Student: A helical tyrosine, flanked by binder side chains, marks this site on a DUF29 domain-containing protein from Cyanophyceae.

The target: MEELEKLRNSILQGEYNQALSIVDELEEMSRKDIIRKIEAYLVRLLAHLIKNQLEQRLTNSWIASIRDSIRQIKKLNQMNKNAYYIKQDDWHLYLGEAFEAAIDEAAIEVFGGTLKPSTILARVDREKILEITTELINFTYEDFTSERVKELLQTLPGGEML

The starting minibinder: SEEREELLKLLKETYRILQIIKKIVKKAKKAAERRAASGDASEEEKKEAKQLKKIEKALDRLLNIVEKMIDRIEDDDDEDSLESSEAFVKRLLR

Predicted complex (target, then binder):
């Protein structure tokens, strides 16, 4: 209540510069939180694409996780009807760090957890993974996102029978 | 869980309080707009109307953010959603 009480009091006392500062700070905190959540889904998405490439299969669980990650990214990224937290052209700013985190996450499960992250990094085609990821993310800015995601998944190893 | 229900209650309370603050801002904005519209309005009176309009728009965005937090908790039992919402509420309610 302290921050909300400060905001209320600023308005009642006509201290509108202070009220604007409080609201701007709260909005920036929320923006950072939303982007952090998007980054977590991006890491999960990348991890499944890495596992797909290494194990050459696409389980129903992995399909569900990929589709949910894209759905959540689309939902979180929409600030309002015509505005986004992450602009379509800005994703390159997030992909590098997310890929590194995704290698660590994939290492837990790929081939039963038998490979070190450094081995996975040496084996994966990073450029291909990022290309696929970018294409999936681009669908979130378009209509029919779910259909476009399904179509792309059908092109991946093990996705032919979707 | 008990923690999920407590957080949801606090988020809904936060939403309600923000709505009350918005009503206060809207009244102040209408009064400031009437003063700014007078033929002898000072530059300070015109500035006040602009500031209150900006504050009202920012409150609309905050209300939307809190509404989305509530929806995510009601739709999803994800523990990560609980942690980030808790941090936001602690900032506002502390």
């Amino acid at each position: 209540m302290e921050e909300l009480e400060k905001l209320r009091n600023s308005i009642l006392q006509g201290e509108y510069n202070q009220a604007l500062s409080i609201v701007d700070e709260l909005e920036e905190m929320s923006r950072k939180d939303i982007i952090r959540k998007i980054e977590a889904y991006l890491v999960r998405l990348l991890a499944h694409l890495i596992k797909n490439q290494l194990e050459q299969r696409l389980t129903n669980s992995w399909i569900a996780s990929i589709r949910d990650s894209i759905r959540q990214i689309k939902k979180l990224n929409q600030m309002n009807k015509n505005a986004y937290y992450i602009k379509q052209d800005d994703w390159h700013l997030y992909l590098g760090e997310a890929f590194e985190a995704a290698i660590d996450e994939a290492a837990i499960e790929v081939f039963g957890g038998t490979l070190k992250p450094s081995t996975i990094l040496a084996r994966v085609d990073r450029e291909k993974i990022l290309e696929i990821t970018t294409e999936l993310i681009n669908f979130t800015y378009e209509d029919f996102t779910s259909e476009r995601v399904k179509e792309l998944l059908q092109t991946l190893p093990g996705g032919e029978m979707l | 869980s008990e923690e999920r229900e407590e957080l949801l209650k606090l988020l809904k309370e936060t939403y309600r309080i923000l709505q009350i603050i918005k009503k206060i801002v809207k009244k102040a904005k209408k009064a400031a707009e009437r003063r700014a519209a007078s033929g002898d309005a000072s530059e300070e009176e015109k500035k006040e109307a602009k500031q209150l309009k900006k504050i009202e728009k920012a409150l609309d965005r905050l209300l939307n953010i809190v509404e989305k937090m509530i929806d995510r908790i009601e739709d999803d039992d994800d523990e990560d959603s609980l942690e980030s919402s808790e941090a936001f509420v602690k900032r506002l309610l502390r």

How does it sit?

Tutor: Its first helix covers target Leu4 and Ile11, its second runs from that tyrosine, Tyr16, past Glu27, and its third meets Leu26 and Met29. All structures and outcomes here are computed, not measured. Each step swaps binder residues in the current lead, the best design so far.

Student: Do Ala58Asp and Asp76Asn raise, lower or preserve binding?

Tutor: They lower predicted binding sharply, leaving no reliable pose. Ala58 rests on target Val23, while Asp76 has no steady partner. Pressing a carboxylate against that valine, near acidic residues, is the likelier problem, though neither swap is isolated.

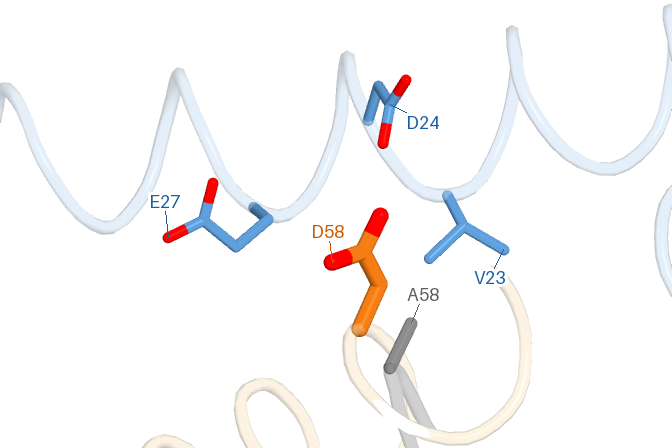
Ala58Asp near Val23, Asp24 and Glu27, with the old side chain gray, the new one orange and target residues blue. Only one of the repeated predictions is pictured each time, with dashes for its possible hydrogen bonds; the discussion ignores those that don't recur across predictions.

Student: Were the binder to carry Leu52Val and Met69Phe, how would it fare?

Tutor: Likely on par with the current lead. Valine keeps leucine's contact with target Tyr16. Met69 grazes target Asp33, and phenylalanine only adds glancing contacts with Ile34 and Lys37, so its ring seems to find little to cover.

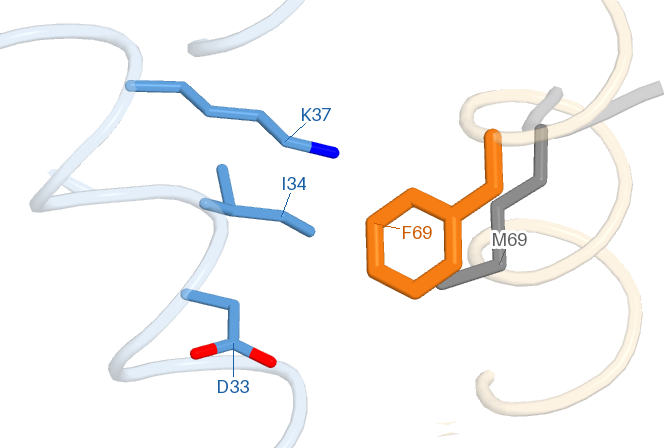
Met69Phe beside target Asp33, Ile34 and Lys37.

Student: What happens with Leu62Lys and Arg94Phe?

Tutor: Binding likely plummets, and no dependable pose emerges. Leu62 lies against target Leu26 and Glu27, whereas Arg94 bonds to Glu2 through its backbone. Burying lysine's charge in a greasy spot could explain it, but the phenylalanine may contribute.

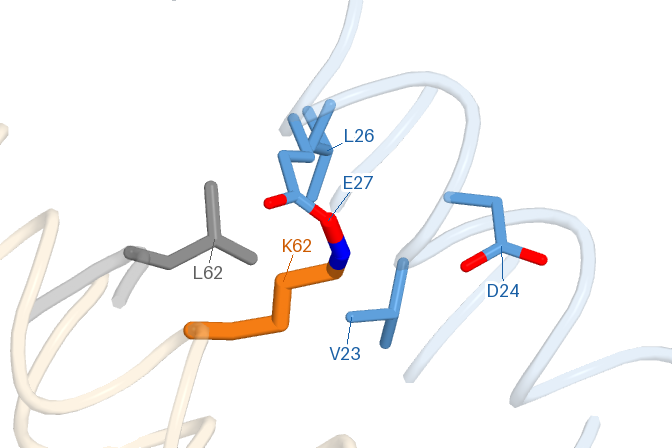
Leu62Lys among target Val23, Asp24, Leu26 and Glu27.

Student: Does Asp75Glu shift binding?

Tutor: It is predicted to preserve it. Aspartate hardly reaches target Lys75, and the longer glutamate forms a salt bridge with it. Water may compete well enough there to cancel the benefit.

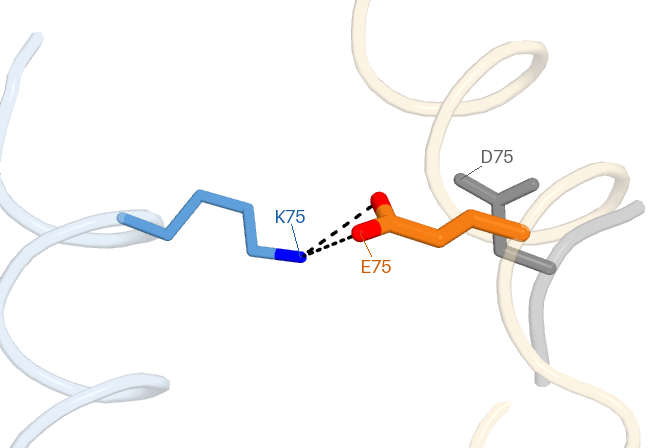
Asp75Glu beside target Lys75.

Student: How would Ser84Ala fare?

Tutor: Likely worse than the current lead. Both side chains only brush target Asp33 and Lys37, though binder Arg72 loses its hold on target Leu76. The hydroxyl may suit these charged neighbours, but the contacts give no clear explanation.

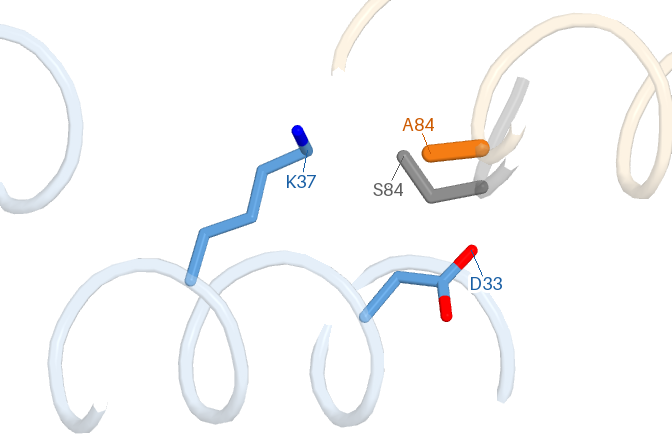
Ser84Ala near target Asp33 and Lys37.

Student: What happens with Asn64Glu?

Tutor: Binding likely stays put. Asparagine's hydrogen bond to the target's Met79 backbone goes, and glutamate merely skims Met79 and Asn80. Meanwhile binder Ser84 gains a bond to target Asp33, perhaps compensating.

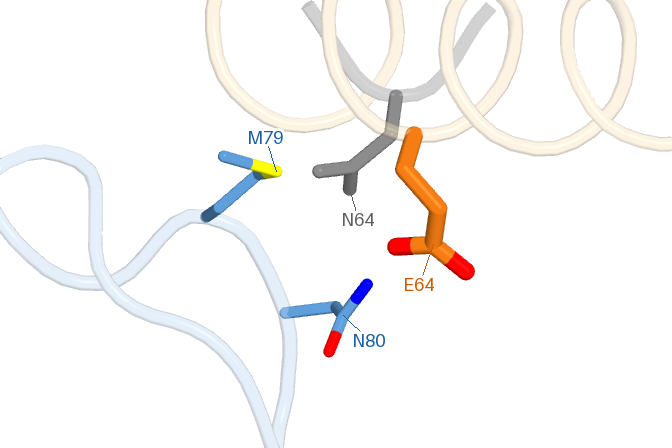
Asn64Glu beside target Met79 and Asn80.

Student: Does Leu18Val raise or lower binding?

Tutor: Neither, by prediction. The smaller valine still sits against target Leu4, so a shorter hydrophobic side chain seems sufficient. A few contacts appear elsewhere without a net gain, and the starting design remains the current lead.

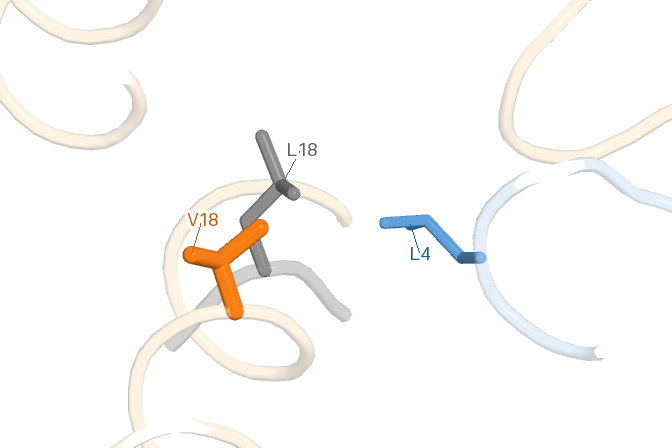
Leu18Val against target Leu4.

Student: Suppose the binder carries Lys54Arg and Ala87Arg?

Tutor: Likely better, and both swaps enter the current lead. Arg54 lies against target Leu20, which lysine scarcely reaches. Ala87 has no steady contact, but Arg87 forms a salt bridge with target Asp33, despite the like charge of nearby Arg36. Arginine's reach and flat, charged tip plausibly suit both spots, though the credit cannot be divided.

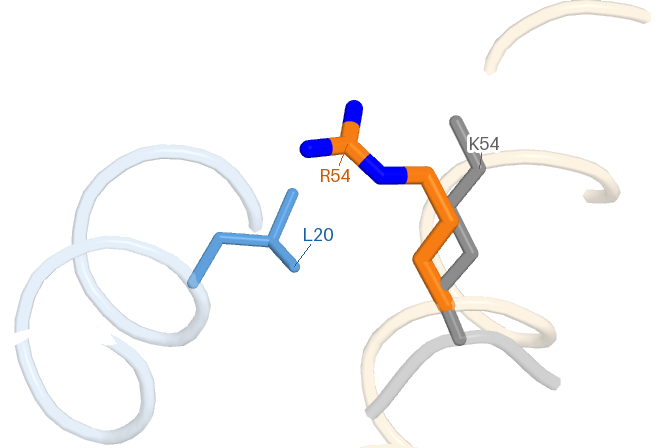
Lys54Arg beside target Leu20.

Student: What happens with Ile24Phe and Leu52Tyr?

Tutor: Binding likely falls steeply, with no trustworthy pose. Ile24 lightly touches target Ile11 and Leu12, and Leu52 leans on Tyr16. Either new ring could crowd the fit between the helices.

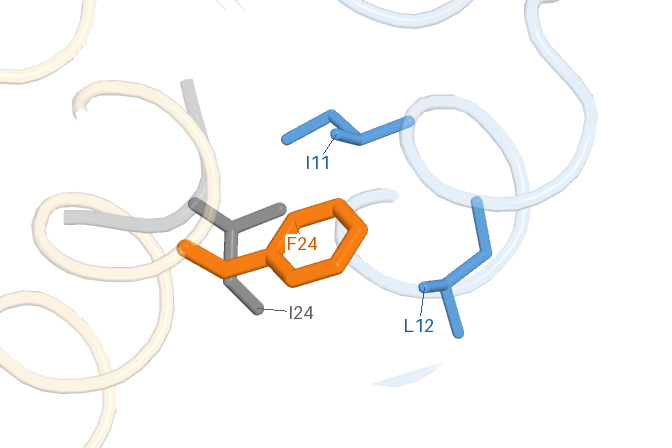
Ile24Phe near target Ile11 and Leu12.

Student: Do Asp80Thr and Leu92Ile change binding?

Tutor: They are expected to preserve it. Threonine settles against target Lys37, which aspartate only grazes. Isoleucine retains leucine's contacts with target Leu4 and Leu26 and adds a backbone bond to Glu3. Similar size and greasiness probably make that an even trade.

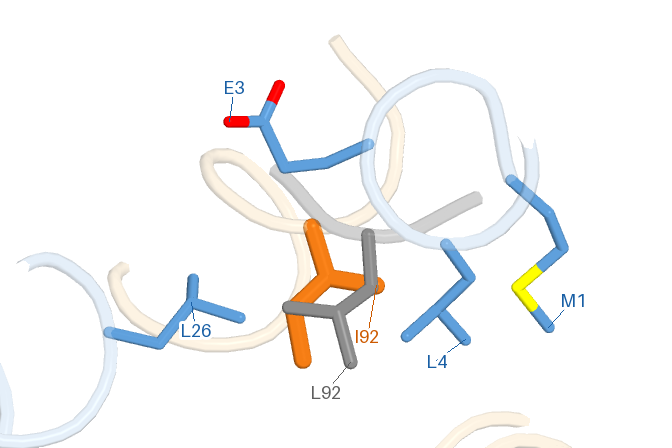
Leu92Ile among target Met1, Glu3, Leu4 and Leu26.

Student: How would Leu93Gln compare?

Tutor: Likely better, and it joins the current lead. By now Leu93 only skims target Glu2 and Leu4, and glutamine skims just Glu2. The gain looks indirect: binder Leu92 forms backbone bonds with target Glu2 and Glu3, and binder Phe88 reaches target Leu26. A polar residue may let this end of the binder settle differently.

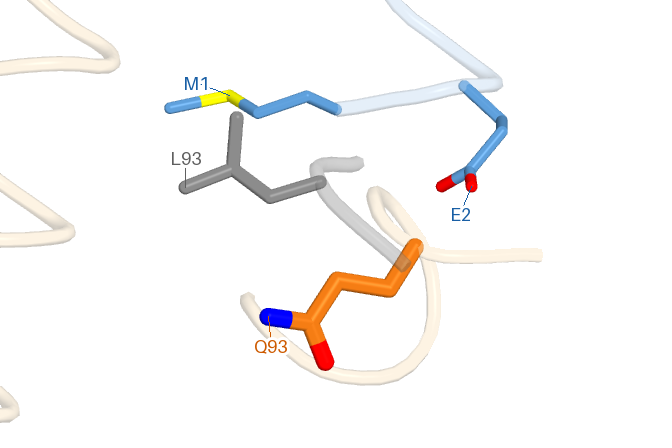
Leu93Gln near target Met1 and Glu2, with the old binder laid onto the new pose.

Student: What happens with Arg61His?

Tutor: Binding likely goes up, so the current lead takes this swap too. Arginine forms a salt bridge with target Glu27. Histidine instead hydrogen-bonds to Glu27 and Tyr85, and nestles against both and Met79. Its compact polar ring appears to engage the target's helix and loop together, outweighing the lost charge pair.

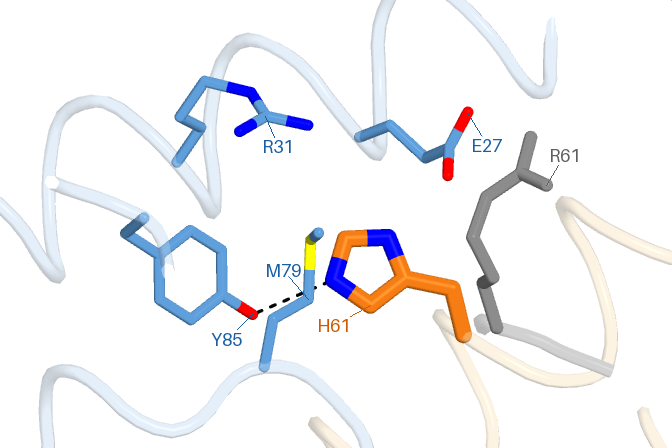
Arg61His among target Glu27, Arg31, Met79 and Tyr85.

Student: Do Gln51Ser and Leu62Val raise, lower or preserve binding?

Tutor: They lower it greatly in the prediction. Gln51 covers target Tyr16 and Leu20 and hydrogen-bonds to Asn17, while serine just brushes Tyr16. Val62 keeps target Leu26 and Glu27 but loses Val23. Both shortenings plausibly leave gaps, and either could dominate.

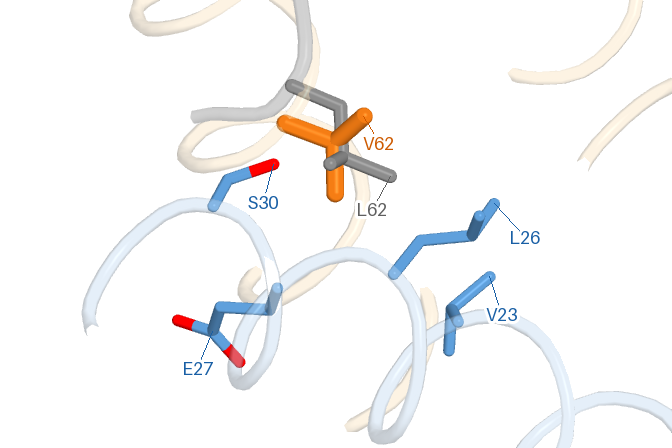
Leu62Val near target Val23, Leu26, Glu27 and Ser30.

Student: Were it to carry Val25Ile and Leu52Gly, how would it do?

Tutor: Likely level with the current lead. Isoleucine keeps valine's contact with target Ile11, while glycine gives up Tyr16. Binder Ile24 gains a contact with target Leu12, and binder Ile55 loses one with target Ile11. Leu52 looks dispensable, unless the other swap masks its loss.

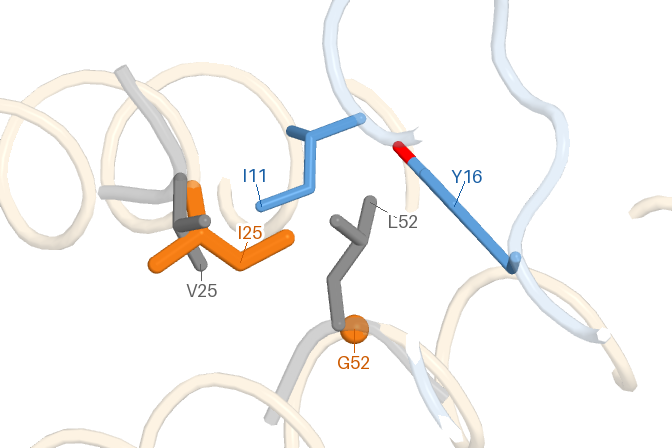
Val25Ile and Leu52Gly beside target Ile11 and Tyr16.

Student: What happens with His61Arg and Asn64Arg?

Tutor: Binding likely goes down. Arg61 restores the salt bridge with target Glu27 but abandons Met79 and Tyr85. Arg64 loses the bond to Met79's backbone and barely reaches Asn80. Binder Arg54 also loses a salt bridge with target Asp24. This fits histidine's earlier advantage, although Arg64 may add to the cost.

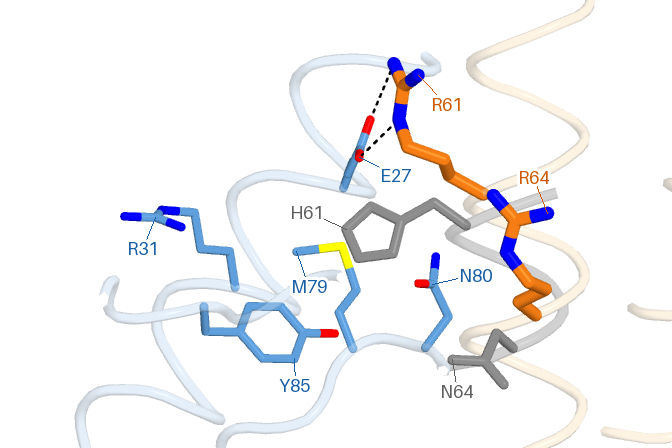
His61Arg and Asn64Arg near target Glu27, Arg31, Met79, Asn80 and Tyr85.

Student: Does Leu92Tyr raise or lower binding?

Tutor: It lowers predicted binding. Tyrosine still touches target Leu4 and Leu26, but loses Met1 and the backbone bonds to Glu2 and Glu3. Binder Leu62 also slips off target Val23, suggesting that the bulky ring nudges the whole pose.

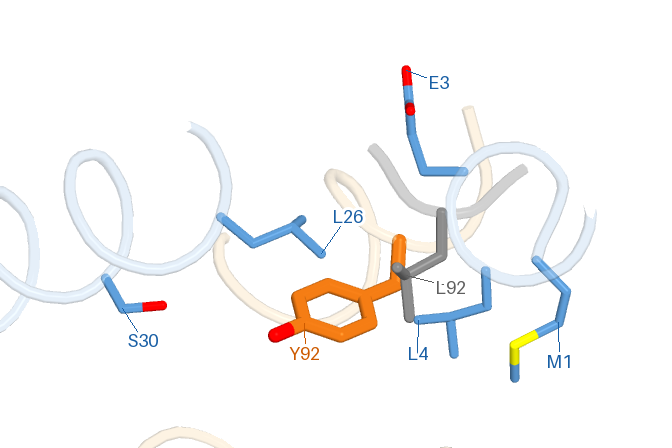
Leu92Tyr among target Met1, Glu3, Leu4, Leu26 and Ser30.

Student: And how would Leu92Val fare?

Tutor: Likely on par with the current lead. Valine keeps leucine's contacts with target Met1, Leu4 and Leu26, along with both backbone bonds. This spot seems to accept branched aliphatic residues more readily than tyrosine's ring.

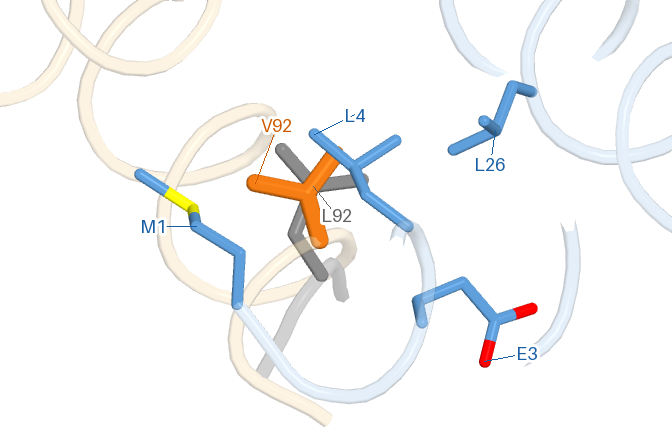
Leu92Val among target Met1, Glu3, Leu4 and Leu26.

Student: Which design comes out best overall?

Tutor: The one carrying Lys54Arg, Arg61His, Ala87Arg and Leu93Gln, predicted to bind far better than the start.

Its sequence: SEEREELLKLLKETYRILQIIKKIVKKAKKAAERRAASGDASEEEKKEAKQLKRIEKALDHLLNIVEKMIDRIEDDDDEDSLESSERFVKRLQR

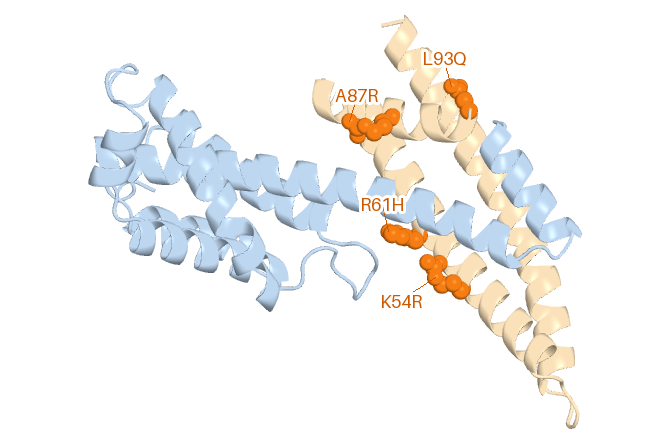
The whole final complex, with the target pale blue, the binder pale orange and side chains that differ from the start as orange spheres.

Student: So what does this target want from a binder?

Tutor: The predictions favor hydrophobic coverage along its helices. Binder Ile17, Leu18, Ile21 and Val25 cover target Leu4 through Ile11, binder Ile55 meets target Tyr16 and Leu20, and binder Ala58 and Leu62 lie over target Val23. Position 92 takes leucine, isoleucine or valine against target Leu4 and Leu26.

Around that core, they favor well-placed polar groups: binder His61 between target Glu27 and Tyr85, and probably Gln51 at target Asn17. The binder's Arg54 and Arg87, favored as a pair, face target Asp24 and Asp33. Serine is preferred to alanine at binder position 84, and glutamine to leucine at 93.

They disfavor tyrosine at 92. With less certainty, since these swaps come in pairs, they also argue against charge at 58 or 62, shortening 51 and 62, and aromatic rings at 24 and 52. An extra salt bridge alone is no promise of better predicted binding.